Substitutions in a minibinder against formylmethanofuran dehydrogenase subunit D

A methionine near the C-terminus marked the centre of the site on the target, formylmethanofuran dehydrogenase subunit D from Candidatus Methanoliparales. With several other methionines it formed a pliable, nonpolar surface bordered by loops. The starting design, a 63-residue minibinder, faced this surface with its first and third helices.

Target sequence: MKREVKLITGRTLDQGRFIEHKHSDGYLNAAAICRINPRLMKDIGIDEGGGVKVITDVADVVVRAVGDDNIGEEMIFVPMGPWANFVLGMDVGMAGMPSFKGVNAKIESTDEKTPKMEELMKRYMI

Starting design: QVPLEVRLRVRDTIDDYLAEKYGKDSPEYKKLMKKLDEFIEKNPYAKNLGKDFMEKYRKELGL

Backbone model:
């Protein structure tokens, strides 16, 4: 079941902690996530730590769900980084993001695995 | 010209990849980041800046 949301991105404290140690599982866990309100997770059948396919007009990517009561029920937060940039379009020539309210996206639960950074970069080149 | 936001996003994405692959203290990271900065400077009108860099240095990037 796909749900329409606003995709917000930004830097988190966890990413700051792992910047110097990016070849560790800590960095992948810190950046390859989607923070979602638990009520939205329940409504669409996404379990804590479960796979979330984030879909934009540019691409889609699978990230891990993290429940967060501070996220509004009609939005998701994906940390700034390679996974967010993939669905936003690294080379897309549009100046700036569409609005301060976020980027239009759809989400759905998935059993697909989050791509590791090397696989993600290879997908970007295709 | 390639918008500043795109240049920064390309640089940040490739930086994240190289830092994970080689570590920020490695000679490989430093060498390839220098090549990236030079590539961005020399290609102000590239339609696909990040993809073009990754294709040019594919072997060195392990892609």
């Amino acid at each position: 079941m796909k749900r329409e949301v606003k995709l917000i991105t930004g830097r988190t404290l966890d990413q700051g902690r792992f910047i110097e140690h990016k070849h560790s599982d800590g960095y992948l866990n810190a950046a390859a996530i989607c923070r979602i309100n638990p009520r939205l997770m329940k409504d669409i059948g996404i379990d804590e730590g479960g796979g979330v396919k984030v879909i934009t007009d540019v691409a889609d990517v699978v990230v891990r769900a993290v429940g967060d009561d501070n996220i509004g029920e009609e939005m998701i937060f994906v940390p700034m980084g390679p996974w967010a940039n993939f669905v936003l379009g690294m080379d897309v020539g549009m100046a700036g993001m569409p609005s301060f309210k976020g980027v239009n996206a759809k989400i759905e639960s998935t059993d697909e695995k989050t791509p590791k950074m090397e696989e993600l970069m290879k997908r970007y080149m295709i | 010209q390639v918008p500043l936001e795109v240049r920064l996003r390309v640089r940040d994405t490739i930086d994240d990849y190289l830092a994970e692959k080689y570590g920020k203290d490695s000679p490989e990271y430093k060498k390839l980041m220098k090549k990236l900065d030079e590539f961005i400077e020399k290609n102000p009108y590239a339609k696909n800046l990040g993809k073009d860099f990754m294709e040019k240095y594919r072997k060195e990037l392990g892609l």

The central methionine, target M121, lay against binder T13, Y17, M54 and L63. Each mutant was compared with the parent sequence, the best design up to that point, and all substitutions were in the binder. The structures and changes in binding were computed predictions, with nothing measured at the bench.

1. The mutant E20->Q, L49->K was predicted to bind far worse. In the parent sequence, binder E20 in helix 1 rested against target H23 and M117, while the backbone of L49 in helix 3 hydrogen-bonded to target D91. The mutant could not be placed reliably on the target, so there were no new contacts to explain the loss.

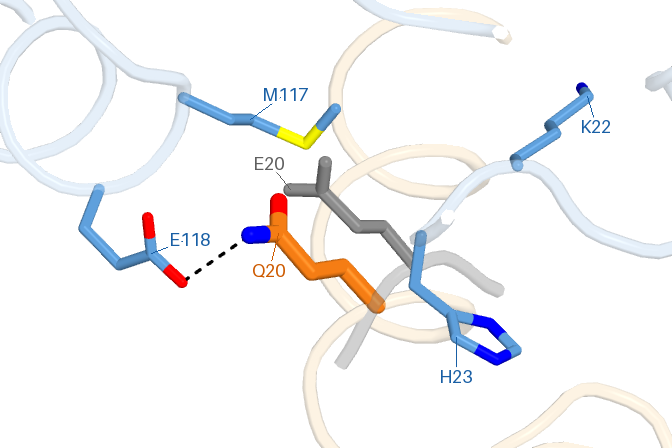
Binder E20->Q near target K22, H23 and M117, with the old side chain in gray, the new one in orange and target residues in blue. Throughout, dashed lines are the polar contacts of just the one model drawn; the discussion ignores those that don't recur across predictions.

2. With E20->A, K24->P and N48->K, predicted binding was greatly reduced, and no dependable complex emerged. Proline removed a positive charge from beside target K22, ordinarily a relief, but alanine lacked the reach of the glutamate that had met target H23 and M117. Binder position 20 was the common suspect in this mutant and the previous one.

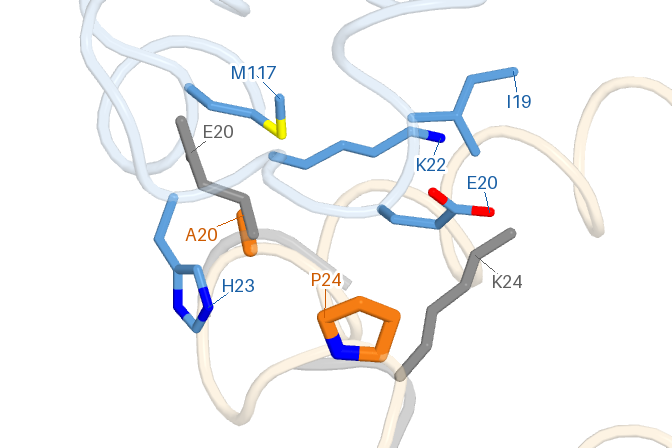
Binder E20->A and K24->P, overlaid on the parent pose beside target K22, H23 and M117.

3. V10->F with E55->K improved predicted binding. Valine in helix 1 had contacted target M90, whereas the larger phenylalanine reached target Y124, plausibly a good match of aromatic rings. Binder K51 and R9 also gained hydrogen bonds to target Y124 and N85, respectively. Position 55 in helix 3 only grazed target M125 before and after, making F10 the likelier, though unproven, cause. Both substitutions were carried forward.

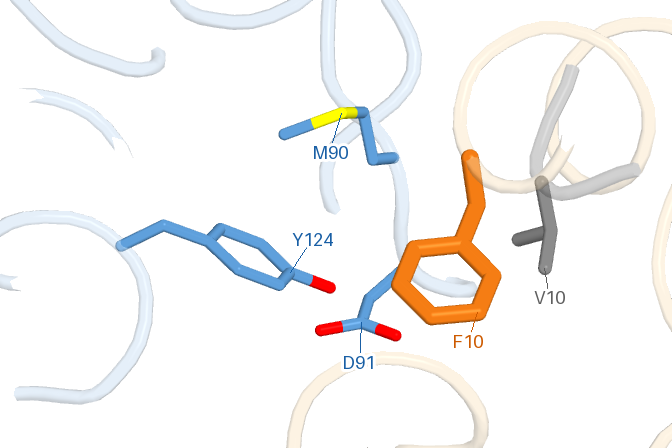
Binder V10->F among target M90, D91 and Y124.

4. The modelled interaction became much weaker with R9->M and K55->R. From helix 1, R9 had hydrogen-bonded to the backbone of target L88, G89 and G96. Methionine settled against target N85, M90 and P98 but had no side-chain donor for backbone carbonyls, which probably mattered. Binder V6 also lost contact with target M90 and D91, and a new hydrogen bond from R55 to the backbone of target M125 did not compensate.

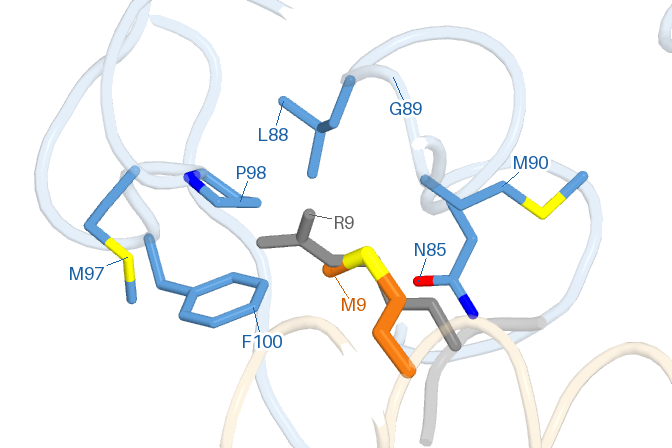
Binder R9->M with target N85, L88, G89, M90 and P98.

5. R9->F and D15->H made a far poorer predicted binder, with no trustworthy placement on the target. Phenylalanine offered bulk without arginine's hydrogen-bond donors, and histidine removed the negative charge through which D15 had formed a salt bridge with target K22. Either change in helix 1 could have been responsible.

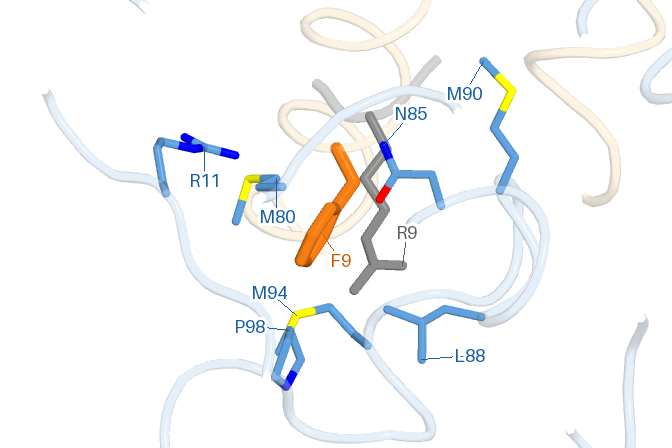
Binder R9->F near target N85, L88, M90 and P98.

6. Combining R9->Q, K24->H and K51->M was expected to reduce affinity sharply. In the parent sequence, K24 leaned on target H23 and K51 engaged target Y124, but the mutant's contacts were too uncertain to read. Glutamine can donate hydrogen bonds, yet being shorter and uncharged it may have been an inadequate stand-in for arginine.

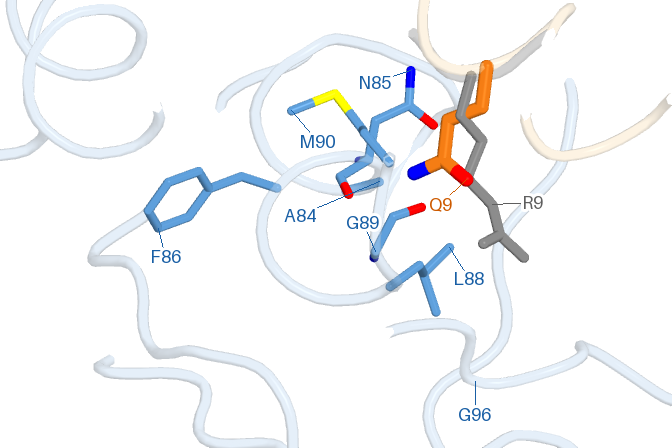
Binder R9->Q, superimposed on the parent pose beside target N85, L88, G89 and G96.

7. The mutant E5->T, A19->L, K51->T was predicted to bind worse. In helix 1, position 5 lost its contact with target M97, and position 19 shifted from target H23 to K22. In helix 3, the long lysine had lain along target Y124 and bonded to its backbone, whereas the short threonine bonded to target D91. This may have been a poor exchange, although binder T13 also lost its contact with target P82.

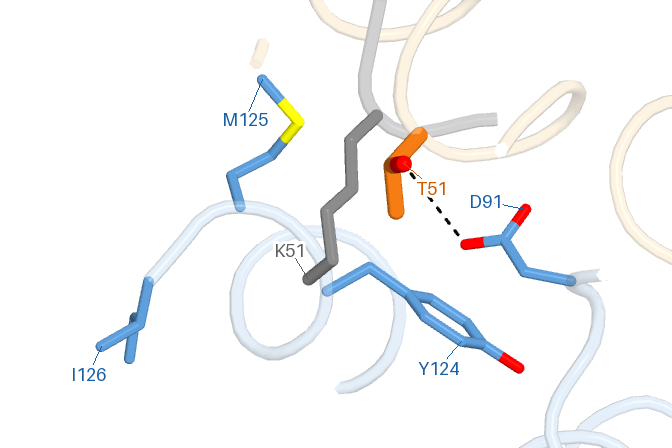
Binder K51->T with target D91, Y124 and M125.

8. Predicted binding fell steeply with A19->T, K51->S and R58->V, and the mutant had no well-defined position on the target. The long side chains of K51 and R58 had covered target Y124 and M125. Shortening both may have loosened helix 3, though an effect of T19 near target H23 could not be excluded.

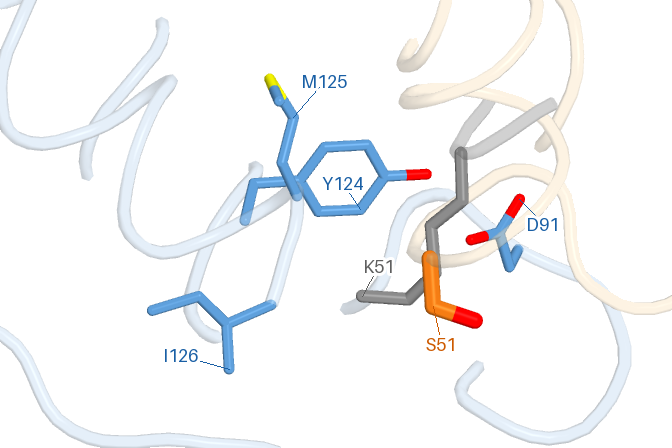
Binder K51->S, overlaid on the parent pose near target D91, Y124 and M125.

9. D16->Q, K47->G and R58->N weakened the modelled interaction. D16 in helix 1 had made a salt bridge with target K22 and a hydrogen bond with target H23. Glutamine kept contact with target P82 and M117 but made neither polar link, suggesting that a carboxylate suited this edge of the site. Meanwhile N58 scarcely reached target M125, and G47 gained a backbone hydrogen bond with target V92.

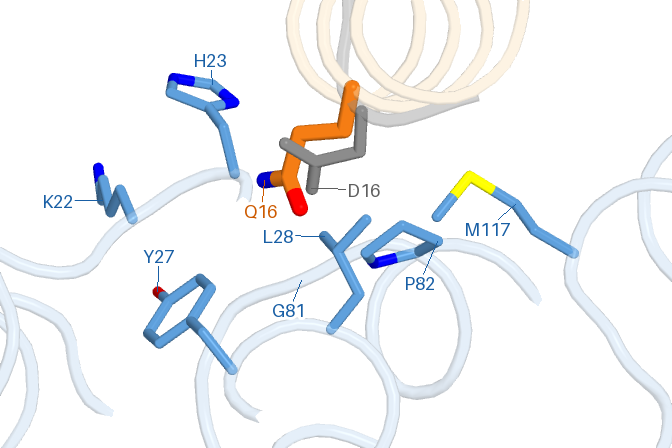
Binder D16->Q among target K22, H23, P82 and M117.

10. A much poorer predicted binder resulted from Y17->I and A46->Y. The ring of Y17 in helix 1 had spanned target M117, E118 and M121, a surface that isoleucine probably could not cover. The loop substitution also added bulk near target V92. Without a credible model of the complex, neither explanation could be checked.

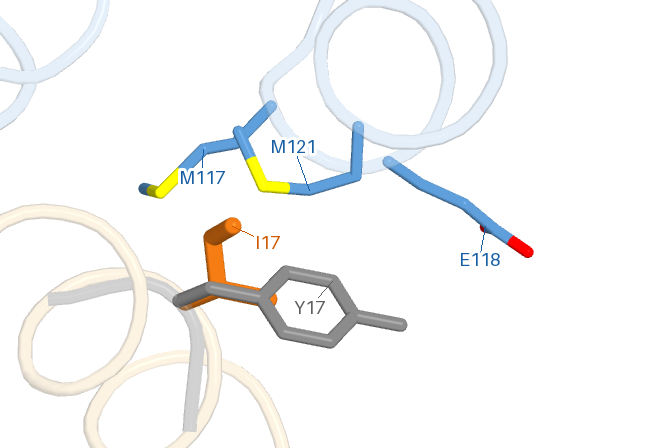
Binder Y17->I, laid onto the parent pose against target M117, E118 and M121.

11. K47->R together with K51->T greatly reduced predicted binding. The loop arginine gained a backbone hydrogen bond with target V92, while threonine again traded target Y124 for target D91. The repeat of the pattern from mutant 7 suggested an unfavorable trade, though the contacts did not explain why this loss was larger.

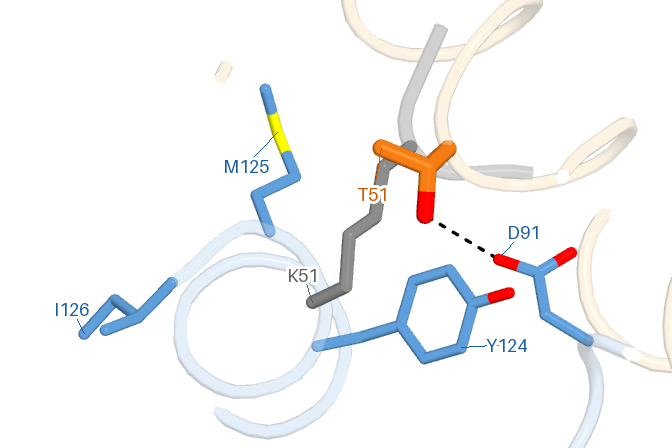
Binder K51->T beside target D91, Y124, M125 and I126.

12. After A19->I and K24->I, predicted binding was essentially unchanged. I19 kept the contact that alanine had made with target H23, while I24 gave up lysine's contact with that residue. Binder I14 gained a contact with target M121, and binder E20 lost one with target M117. Extra nonpolar bulk at this rim seemed merely tolerated, and the parent sequence was retained.

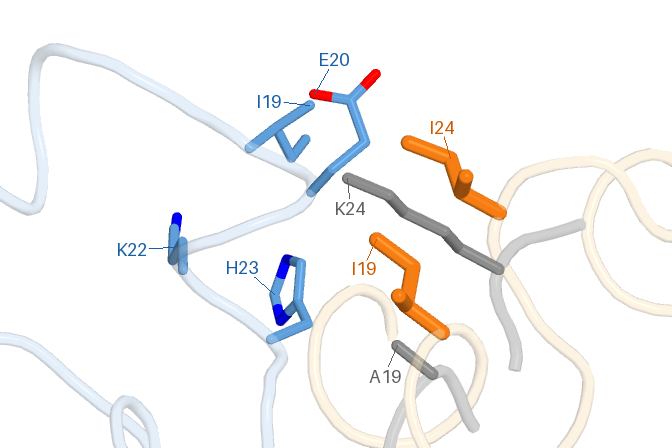
Binder A19->I and K24->I near target K22 and H23.

13. The mutant R9->S, N48->R, G50->T was predicted to bind far worse, and its position on the target was unresolved. Serine was presumably too short to reproduce arginine's hydrogen bonds with the target backbone. The other two substitutions lay near target D91 and may have contributed.

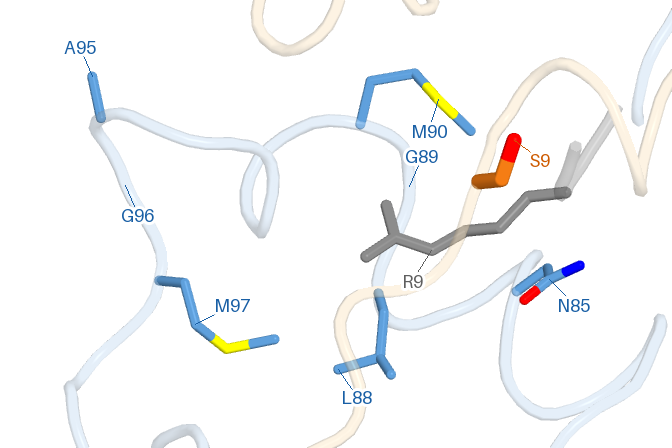
Binder R9->S with target N85, L88, G89 and G96.

14. I14->L and K51->Y were expected to reduce affinity. Position 14 in helix 1 only brushed target M121 with either side chain. Y51 lay against target M125 and bonded through its backbone to target D91, but lysine's links to target Y124 disappeared, as did the contact of binder T13 with target M121. The new ring apparently did not repay those losses.

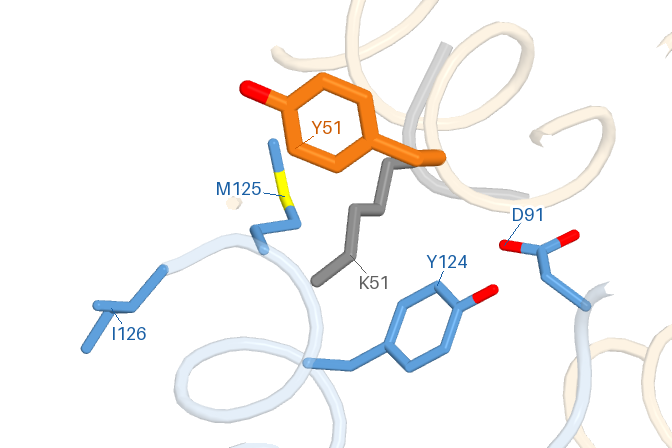
Binder K51->Y near target D91, Y124 and M125.

15. With D16->T, E20->S and L63->K, the modelled interaction was far weaker. T16 retained only target P82, losing the salt bridge, and S20 touched target H23 instead of target L28 and M117. At the binder's tail, leucine had nestled among target M121, K122 and M125, whereas lysine hardly made contact. A positive charge probably fitted poorly beside methionines and another lysine, but any of the three substitutions could have done harm.

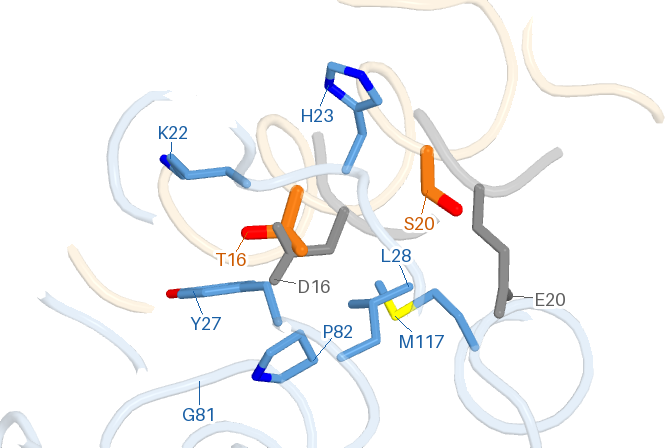
Binder D16->T and E20->S among target K22, H23, L28, P82 and M117.

16. K24->D and G50->Y left predicted binding about the same. D24 hydrogen-bonded to target H23. In helix 3, where glycine had offered only a backbone bond to target D91, tyrosine reached target F86, M90, M121, Y124 and M125. However, binder V6, R9 and T13 each lost an interaction, so gains on one helix may have been offset on the other. Neither substitution was kept.

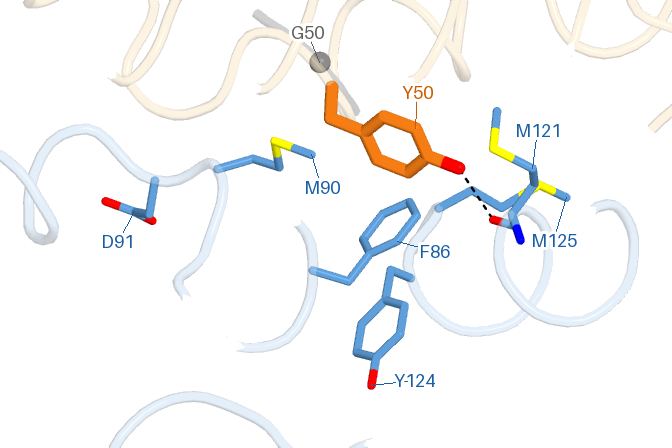
Binder G50->Y amid target F86, M90, M121, Y124 and M125.

17. L8->I, M54->Y and R58->G produced a better predicted binder. Position 8 had no lasting target contact in either form. M54 had touched target M121, Y124 and M125, whereas Y54 lay over target M125 and I126. G58 gave up arginine's contact with target M125, but binder I14 and F53 now met that methionine. The backbone of G50 gained a bond to target Y124 as the K51 side chain let go of it. Glycine may have made room for the ring and allowed repacking, though no substitution was tested alone. All three were carried forward.

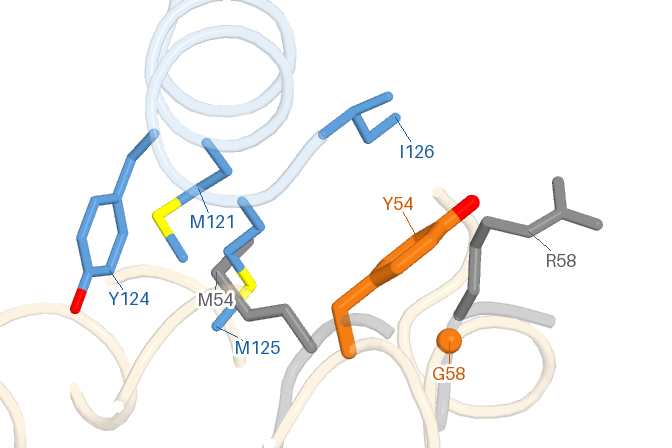
Binder M54->Y and R58->G beside target M121, Y124, M125 and I126.

Mutant 17 was the best design overall. It carried L8->I, V10->F, M54->Y, E55->K and R58->G, had a confidently modelled interface, and was predicted to bind far better than the starting design.

Final design: QVPLEVRIRFRDTIDDYLAEKYGKDSPEYKKLMKKLDEFIEKNPYAKNLGKDFYKKYGKELGL

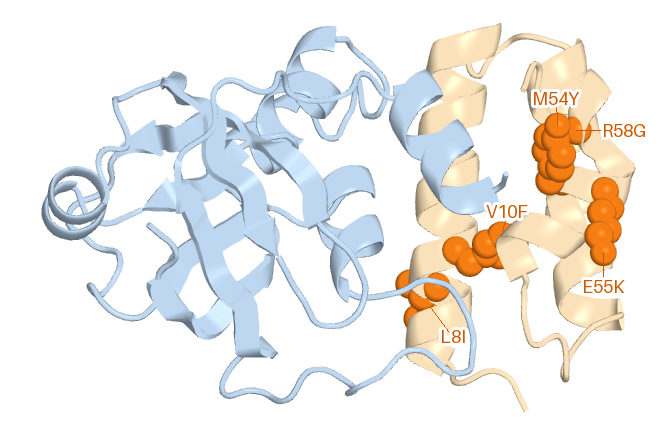
The final complex, with the target in pale blue, the binder in pale orange and side chains that differ from the start as orange spheres.

The predictions favored a binder that covered the target's methionines with nonpolar and aromatic side chains. Binder T13, Y17 and L63 surrounded target M121, while I14, F53, Y54 and L61 gathered around target M125, and F10 met target Y124. Both improved mutants introduced an aromatic ring, at position 10 or 54, but mutants with tyrosine at 46, 50 or 51 gained nothing or lost ground, so placement appeared to matter more than bulk.

Around this core, the predictions favored arginine at binder position 9 to hydrogen-bond with the target backbone near G89, and acidic residues at 16 and 20 toward target K22, P82 and M117. Every mutant altering one of these positions fared worse, although each carried other substitutions too. The same held for binder K51, even though its side-chain contacts were absent from the final model. Binder positions 19 and 24 seemed more forgiving. The changes to avoid, by these predictions, were replacing binder R9 or K51, neutralizing D16 or E20, shrinking Y17, and putting a positive charge in place of L63.